The target is Immunity protein 63 from Chitinophaga sp. CF118; the sequence shown may be one domain of it.

Target sequence: MGYLIYLLKNWEKHSAQKMVRDIAEVAFNANFFFEYKNDKEYFPDGKFSHLSVFIADDFFSVNYDKQNKCFVLEIQGVNPGGISSGSIQKFDFLKPGENLCNLASIKDLNEEAYELFYRFCYEYLRLNPDEYFWFDLSKWVYGWEEMQRLSKYPYDKDWLFKDPGLLE

Starting binder, a nanobody: EVQLVESGGGLVQAGGSLRLSCAASGFTLSNDQTTWYRQAPGKEREWVAAIFTSGRIKYADSVKGRFTISRDNSKNTVYLQMNSLKPEDTAVYYCNVIVFQPDDDVDQYWGQGTQVTVSS

Predicted starting complex, target first:
């Protein structure tokens, strides 16, 4: 069963280019491979609407028909006219006054990719400590502080199902 | 017109060397990411070497110490120097460039590939 995960970030700070550059750095630091998928669409004003990055534990996992140690990160563009109200997320436990928007997503994170996502998440949030991954079915988020807490313990294959705020 | 053209492939004896070139036209290699991939017949595509916008370089374990990626911005070209070639290096080698455009856009270009054949 796959899970939907959102990346929540301030839309005024959002750059798809910066995300792609950061993912390349993260791939180096977290020892994974990625491929940019040239499947962009565009808004009527000519700005791109989204693009996808295929992330995998090794190069042969990029062909997911052979193994499930991979996921696709869809990165949103931002219409120059602004963010629709439906994209803004507010969480009482996050910084007051920040408008966090769903600006990237993983639509189908399979269990075989949880460890890969853990490594990606740790290194990505180390570079982007004001961003958060949100598991659609959870009451918590994964930010840099949460990943630091998790890293103090041996890897837990069920990490996505446990509130990191309950860790010491 | 935007193009990536690979060259420098060919037939070489095991232990030999080849230098592959990936020459860009229609855009400038300066703030981009270049990755060399290869694909042998009947096998999955694999990455070989990458040079990132930061200047950092990463190699696949199978080629580390034998292959060197470099970029010459004055010639708008990325190179892959391949030394101590082995028969298992036989493949079509592809150049891939991710280009960071104005207005937060990102483009990707592929070359058509160049054949490298290493005889035993």
């Amino acid at each position: 069963m796959g899970y939907l995960i959102y990346l929540l970030k301030n839309w005024e700070k959002h750059s798809a280019q910066k995300m792609v550059r950061d993912i390349a750095e993260v791939a180096f630091n977290a020892n994974f491979f990625f491929e940019y998928k040239n499947d962009k669409e565009y808004f009527p004003d000519g700005k791109f609407s989204h693009l996808s990055v295929f992330i995998a534990d090794d190069f042969f996992s990029v062909n997911y028909d052979k193994q499930n140690k991979c996921f696709v990160l869809e990165i949103q563009g931002v219409n120059p006219g602004g963010i629709s109200s439906g994209s803004i997320q507010k969480f009482d436990f996050l910084k007051p006054g920040e408008n966090l928007c769903n600006l990237a997503s993983i639509k189908d994170l399979n269990e075989e990719a949880y460890e890969l996502f853990y490594r990606f998440c740790y290194e990505y949030l180390r570079l982007n400590p004001d961003e958060y991954f949100w598991f659609d079915l959870s009451k918590w988020v994964y930010g840099w502080e949460e990943m630091q807490r998790l890293s103090k313990y041996p890897y837990d294959k069920d990490w996505l199902f446990k509130d990191p705020g309950l860790l010491e | 017109e935007v193009q990536l053209v690979e060259s420098g492939g060919g037939l070489v004896q095991a232990g030999g060397s080849l230098r592959l070139s990936c020459a860009a036209s229609g855009f400038t290699l300066s703030n981009d990411q270049t990755t060399w991939y290869r694909q042998a017949p009947g096998k999955e595509r694999e990455w070989v070497a990458a040079i990132f916008t930061s200047g950092r370089i990463k190699y696949a374990d199978s080629v580390k110490g034998r292959f060197t990626i470099s970029r010459d911005n004055s010639k708008n070209t990325v190179y892959l120097q391949m030394n101590s070639l082995k028969p298992e290096d036989t493949a079509v080698y592809y150049c891939n460039v991710i280009v960071f455009q104005p207005d937060d856009d990102v483009d990707q270009y592929w070359g058509q590939g160049t054949q490298v054949t290493v005889s035993s």

Structures and binding outcomes alike are computed from modelled complexes of the two proteins, not measured. Residues are numbered sequentially along each chain shown, not by an antibody scheme.

Round 1 makes a single mutation in CDR3, D105T. In the parent sequence, D105 forms a salt bridge with the target's K40, packs against its F48, and makes a hydrogen bond to Q17 through its own backbone. The variant comes out far behind in the prediction, so D105 stays. The model gives no reliable placement for T105, but threonine carries no charge, so losing the ionic partner of K40 is a likely reason.

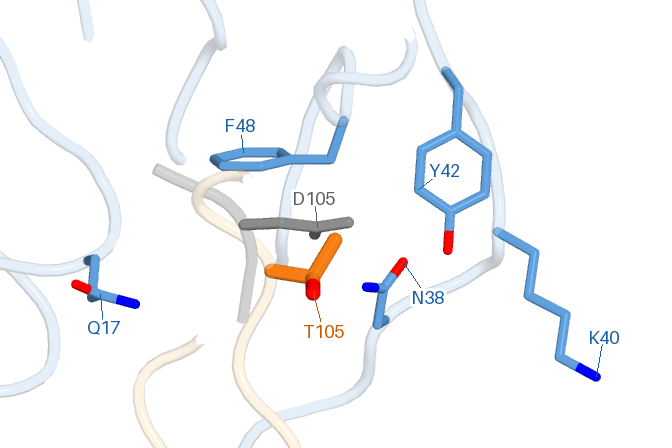
D105T, with the old side chain in gray, the new one in orange and target residues including Q17, K40 and F48 in blue. In every panel, a dashed line is a polar contact in that particular model; the text follows the consensus of the predictions, so the two can differ.

Round 2 combines R56Y/F100Y/D107G. In CDR2, R56 pairs with the target's E25 and packs on F28. In CDR3, F100 lies against Q17, V20 and R21, while D107 forms a salt bridge with K40. The triple mutant is inferior by the score, and the parent sequence is kept. Its interface can't be read with confidence. Two charged side chains that had partners are gone, which may contribute, but the round can't divide the blame.

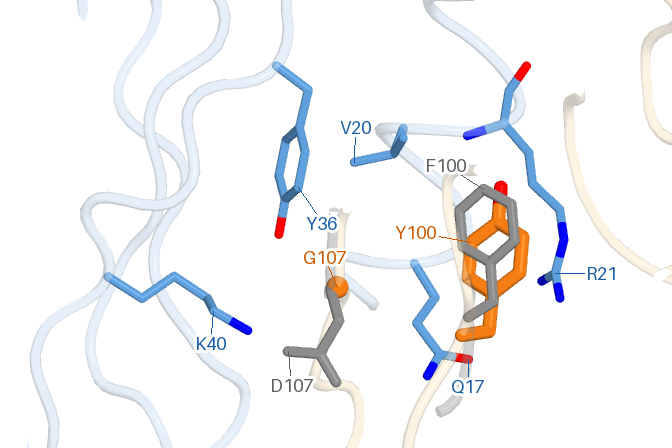
F100Y and D107G beside target residues Q17, V20, R21, Y36 and K40.

Round 3 returns to CDR2 with K58S. The lysine packs on the target's F28 and hydrogen-bonds to N31. With serine there, the design falls behind in the prediction, and K58 remains. No dependable pose shows what S58 does. Serine is much shorter and uncharged, so it probably can't replace the lysine's reach.

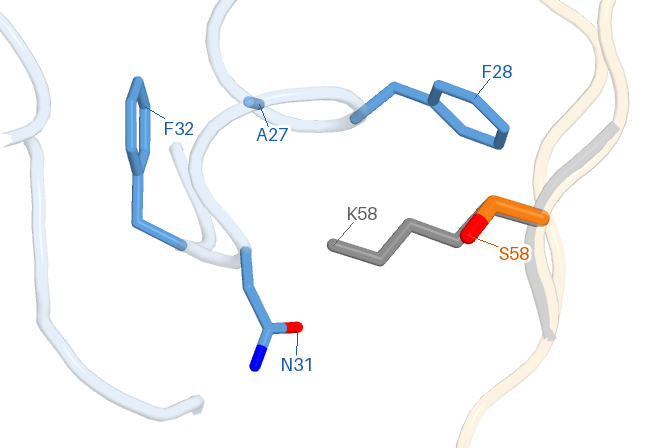
K58S near target residues A27, F28, N31 and F32, with the variant laid onto the earlier design's pose.

Round 4 tests N31H/D104W/D105G. N31, in CDR1, only grazes the target's R21. D104 does much more: its side chain hydrogen-bonds to S15 and to the backbone of A16 and Q17, and it packs on S15 and A16. D105 brings the K40 salt bridge, the F48 contact and the backbone bond to Q17. The combination ranks far behind, so none of it is carried forward. The new contacts are unresolved. Two neighboring acids have been lost together, a plausible cause, though their effects can't be separated.

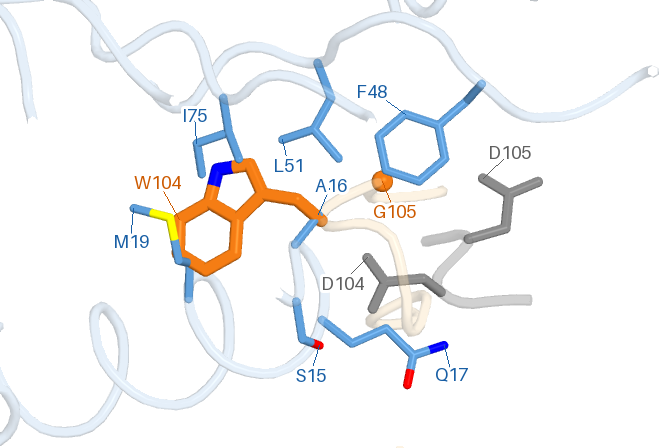
D104W and D105G near target residues S15, A16, Q17 and F48, with the variant laid onto the earlier design's pose.

Round 5 brings K58Y/F100S/D104R. The residues replaced are the lysine touching F28 and N31, the phenylalanine packed on Q17, V20 and R21, and the aspartate bonded around S15 to Q17. This variant is far inferior by the score, and the parent sequence stands. The model offers no trustworthy view of the new side chains. Serine has no aromatic ring to cover the F100 patch, and arginine reverses the charge at 104; either could hurt, and so could K58Y.

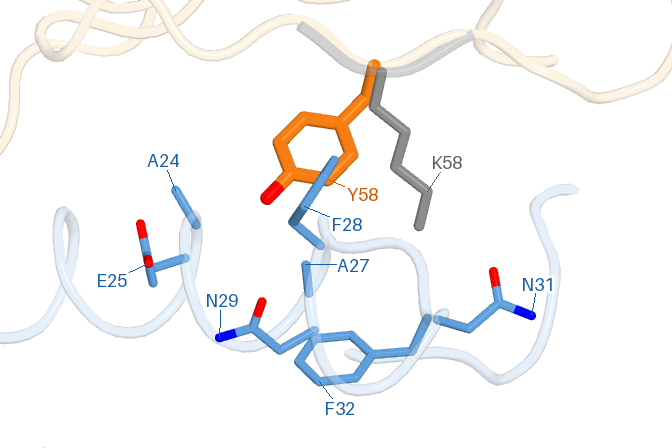
K58Y near target residues E25, F28, N31 and F32, with the variant laid onto the earlier design's pose.

Round 6 tries R56W/F100E/D105R. R56 starts with its salt bridge to the target's E25, F100 with its packing on Q17, V20 and R21, and D105 with its salt bridge to K40. The triple mutant lands far behind in the prediction and is dropped. Its pose is too uncertain to interpret. D105R would put a positive charge where the parent sequence has a negative one facing K40, so repulsion is a reasonable suspicion, but not an isolated cause.

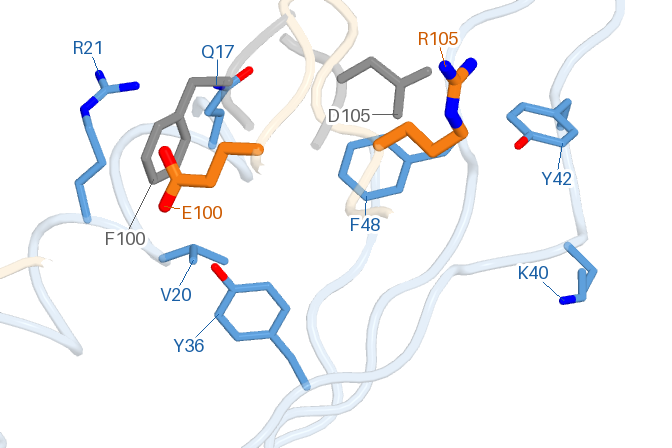
F100E and D105R near target residues Q17, V20, R21, K40 and F48.

Round 7 changes one residue, D105Q. Glutamine is polar like the aspartate, though slightly longer and neutral; the residue it replaces holds K40, touches F48 and bonds to Q17 through its backbone. The variant comes out behind, and D105 is retained. How Q105 sits is unclear. Polarity alone seems not to make up for the missing negative charge.

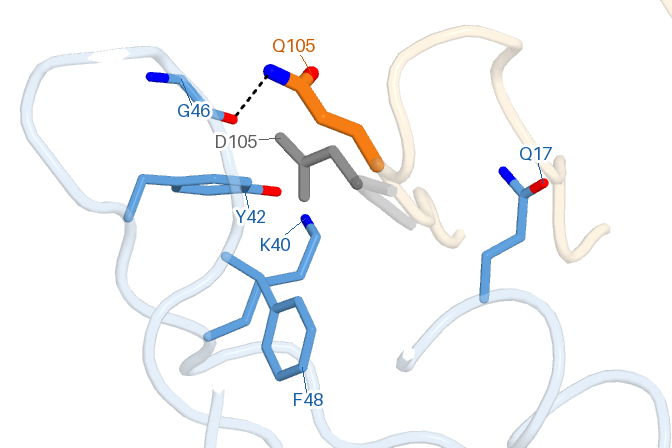
D105Q beside target residues Q17, K40, Y42, G46 and F48.

Round 8 joins N31A/F100L/D104E. N31 has only its slight touch on the target's R21, F100 covers Q17, V20 and R21, and D104 bonds to S15 and the backbone of A16 and Q17. The result is far behind the parent sequence, which stays in place. The modelled contacts are not reliable enough to compare. Glutamate keeps the charge but is longer than aspartate, and leucine is greasy but not aromatic, so a poorer fit at either position is possible.

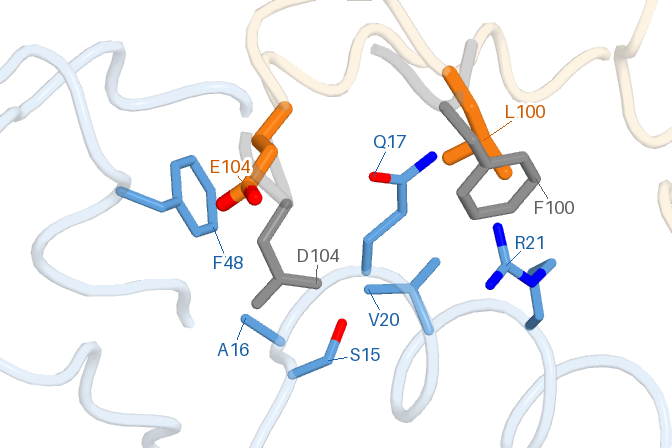
D104E and F100L near target residues S15, A16, Q17, V20 and R21.

Round 9 is Q101L, in CDR3. Q101's listed contact is a hydrogen bond from its backbone to the target's Q17; its side chain has no recorded role. The variant comes out ahead in the prediction, and L101 joins the parent sequence. The backbone bond to Q17 survives, which makes sense because the mutation alters only the side chain. The contacts don't explain the gain itself.

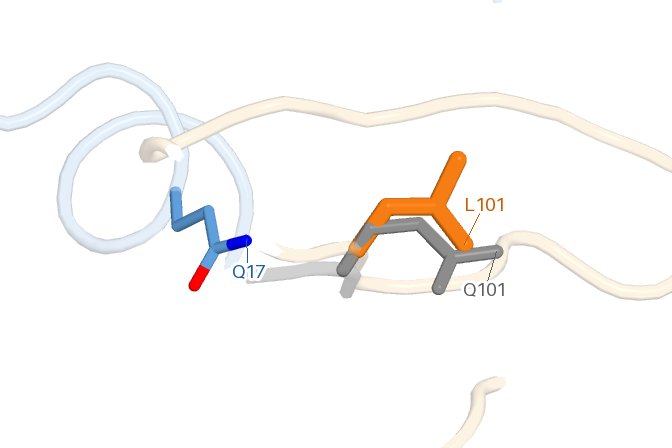
Q101L beside target residue Q17.

Round 10 places a greasy side chain at 105 with D105M. The aspartate still has its salt bridge to K40, its packing on F48 and its backbone bond to Q17. This mutation is far inferior by the score and is not kept. M105 makes only a marginal contact with Q17, and nearby V106 no longer packs on the target's L51. Methionine can't form an ion pair with K40, the likeliest part of the problem.

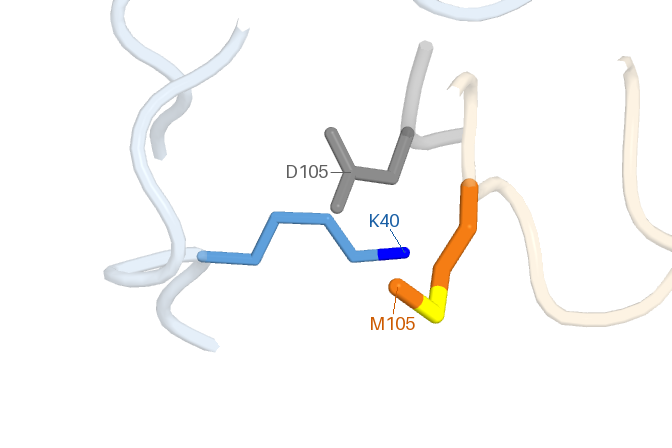
D105M near target residue K40, with the old binder laid onto the new pose.

Round 11 combines R56L/F100Y/D107E. R56 pairs with the target's E25, packs on F28 and hydrogen-bonds to N29; F100 packs on Q17, V20 and R21; D107 pairs with K40. The variant trails in the prediction, leaving the parent sequence unchanged. E107 keeps the K40 salt bridge, but L56 has no lasting contact, and Y100 reaches Q17 and R21 but not V20. Q108 gains a backbone bond to N38, while V106 loses L51. The uncharged leucine's failure to replace R56 is one likely contributor among three mutations.

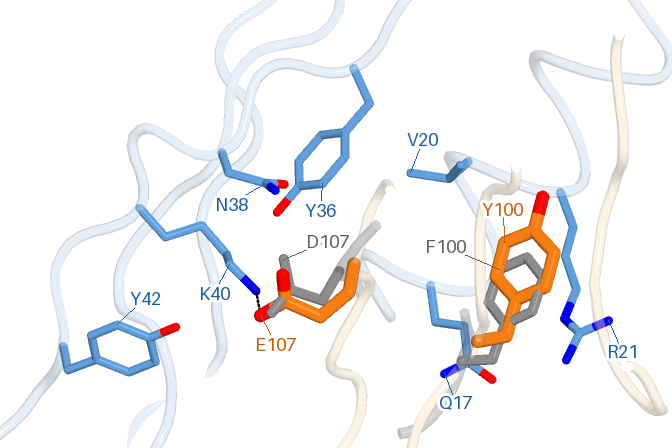
F100Y and D107E near target residues Q17, V20, R21, Y36 and K40.

Round 12 spans three loops with N31I/K58R/I98H. N31 barely meets the target's R21. K58 packs on F28 and F33 and hydrogen-bonds to the backbone of F32, and I98 packs on F34. The triple mutant is superior by the score, so all three mutations are carried forward. R58 adds contact with N31, including a hydrogen bond, and H98 now bonds to E35 and touches Y36. I31 has no steady contact. Elsewhere, the binder's D32 gains a salt bridge with R21, Y37 bonds to E35 and F52 reaches F34, while V106 loses V20. The added polar contacts plausibly help, but the credit belongs to the set.

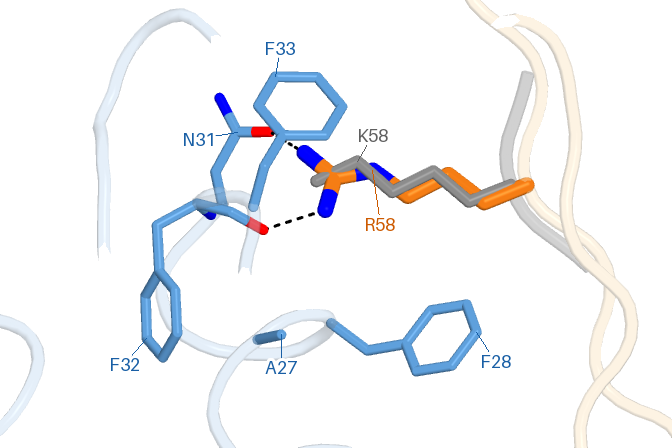
K58R beside target residues A27, F28, N31, F32 and F33.

Round 13 applies H98L/F100L/Q108E. H98 bonds to the target's E35 and packs on F34 and Y36, F100 covers Q17, V20 and R21, and Q108 packs on Y36 and bonds to its backbone. The combination falls far behind, and the parent sequence keeps its residues. No clear pose emerges. Leucine can't hydrogen-bond to E35 through its side chain, which may matter, but the other two mutations may too.

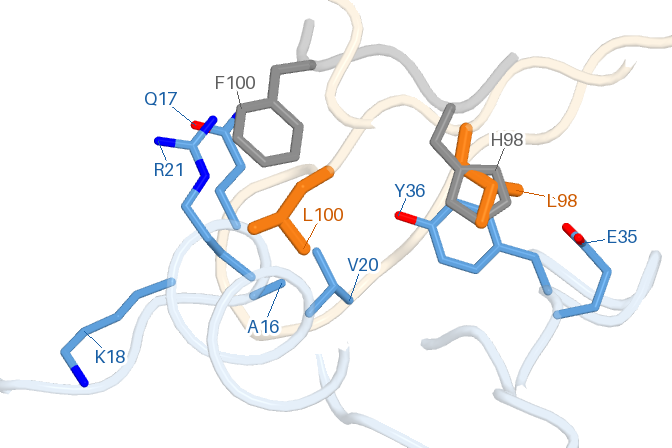
F100L and H98L near target residues Q17, V20, R21, E35 and Y36, with the variant laid onto the earlier design's pose.

Round 14 tests D32K in CDR1, where D32 forms a salt bridge with the target's R21. The mutation ranks far behind and is rejected. K32 can't be placed confidently, but two positive charges would be expected to repel rather than pair.

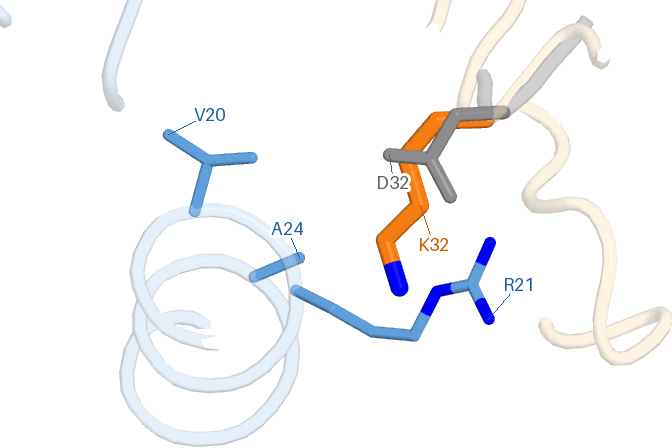
D32K near target residues V20, R21 and A24, with the variant laid onto the earlier design's pose.

Round 15 substitutes a neutral, greasy residue at the same site: D32V, again replacing the partner of R21. It too comes out far behind, so D32 stays. The variant's contacts are uncertain. Valine has no charge to offer R21, so loss of the salt bridge is a sensible explanation.

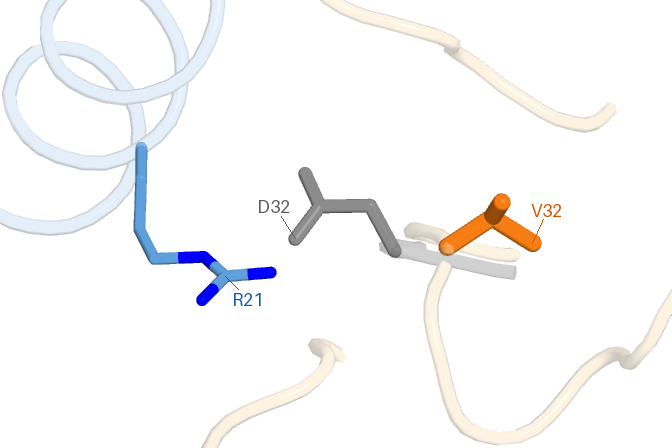
D32V beside target residue R21, with the variant laid onto the earlier design's pose.

Round 16 moves to the end of CDR3 with Q108F. Q108 packs on the target's Y36 and its side chain hydrogen-bonds to that residue's backbone. The score is essentially level, and the parent sequence keeps Q108. F108 packs on Y36, K37 and N38 instead. Broader packing may offset the lost hydrogen bond.

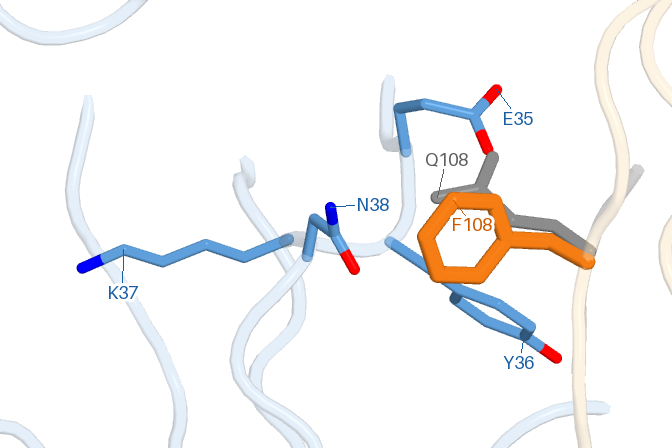
Q108F beside target residues E35, Y36, K37 and N38.

Round 17 is D32R, once more at the residue paired with the target's R21. The variant is far inferior by the score, and D32 is retained. Its pose is not dependable, but arginine facing arginine suggests the same charge conflict as lysine did.

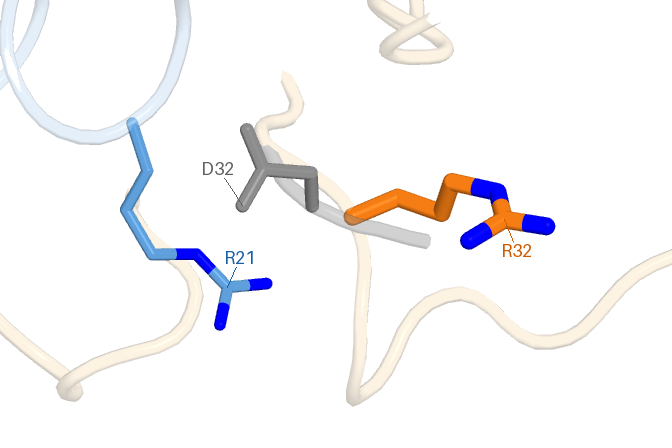
D32R beside target residue R21, with the variant laid onto the earlier design's pose.

The best design overall is the parent sequence as it now stands, carrying N31I/K58R/I98H/Q101L. It comes out far ahead of the starting binder in the prediction.

Final binder: EVQLVESGGGLVQAGGSLRLSCAASGFTLSIDQTTWYRQAPGKEREWVAAIFTSGRIRYADSVKGRFTISRDNSKNTVYLQMNSLKPEDTAVYYCNVHVFLPDDDVDQYWGQGTQVTVSS

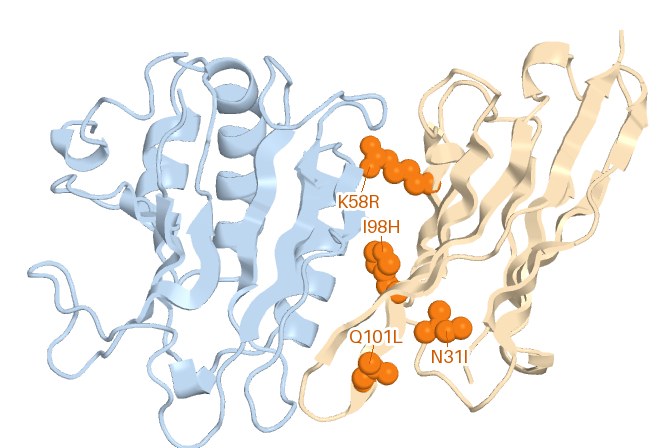
The whole final complex, with the target in pale blue, the binder in pale orange and the side chains that differ from the start as orange spheres.

What does this target want from a binder? The predictions most clearly favor acids facing its basic residues. D105 opposite K40 is the best-tested case: threonine, glutamine and methionine each fall behind on their own. In the improved design, D32 opposite R21 is just as demanding, with lysine, arginine and valine all far behind. At both positions, keep the negative charge and avoid neutral or positive replacements.

Other lessons are less certain because mutations came together. D104 looks worth keeping for its bonds around S15 to Q17; even glutamate appears only in a losing set. F100 is best left as an aromatic packed on Q17, V20 and R21, since every set that changes it loses, including those with tyrosine. R56, between E25 and F28, likewise has no successful replacement. D107 pairs with K40, but its own importance is unresolved.

Position 58 favors a long, positive side chain beside F28 and N31: serine loses alone, while arginine belongs to a winning set. Histidine at 98 suits E35 in the model, though its share of that gain is unknown. Leucine at 101 is favored without a visible reason, and position 108 accepts either glutamine or phenylalanine.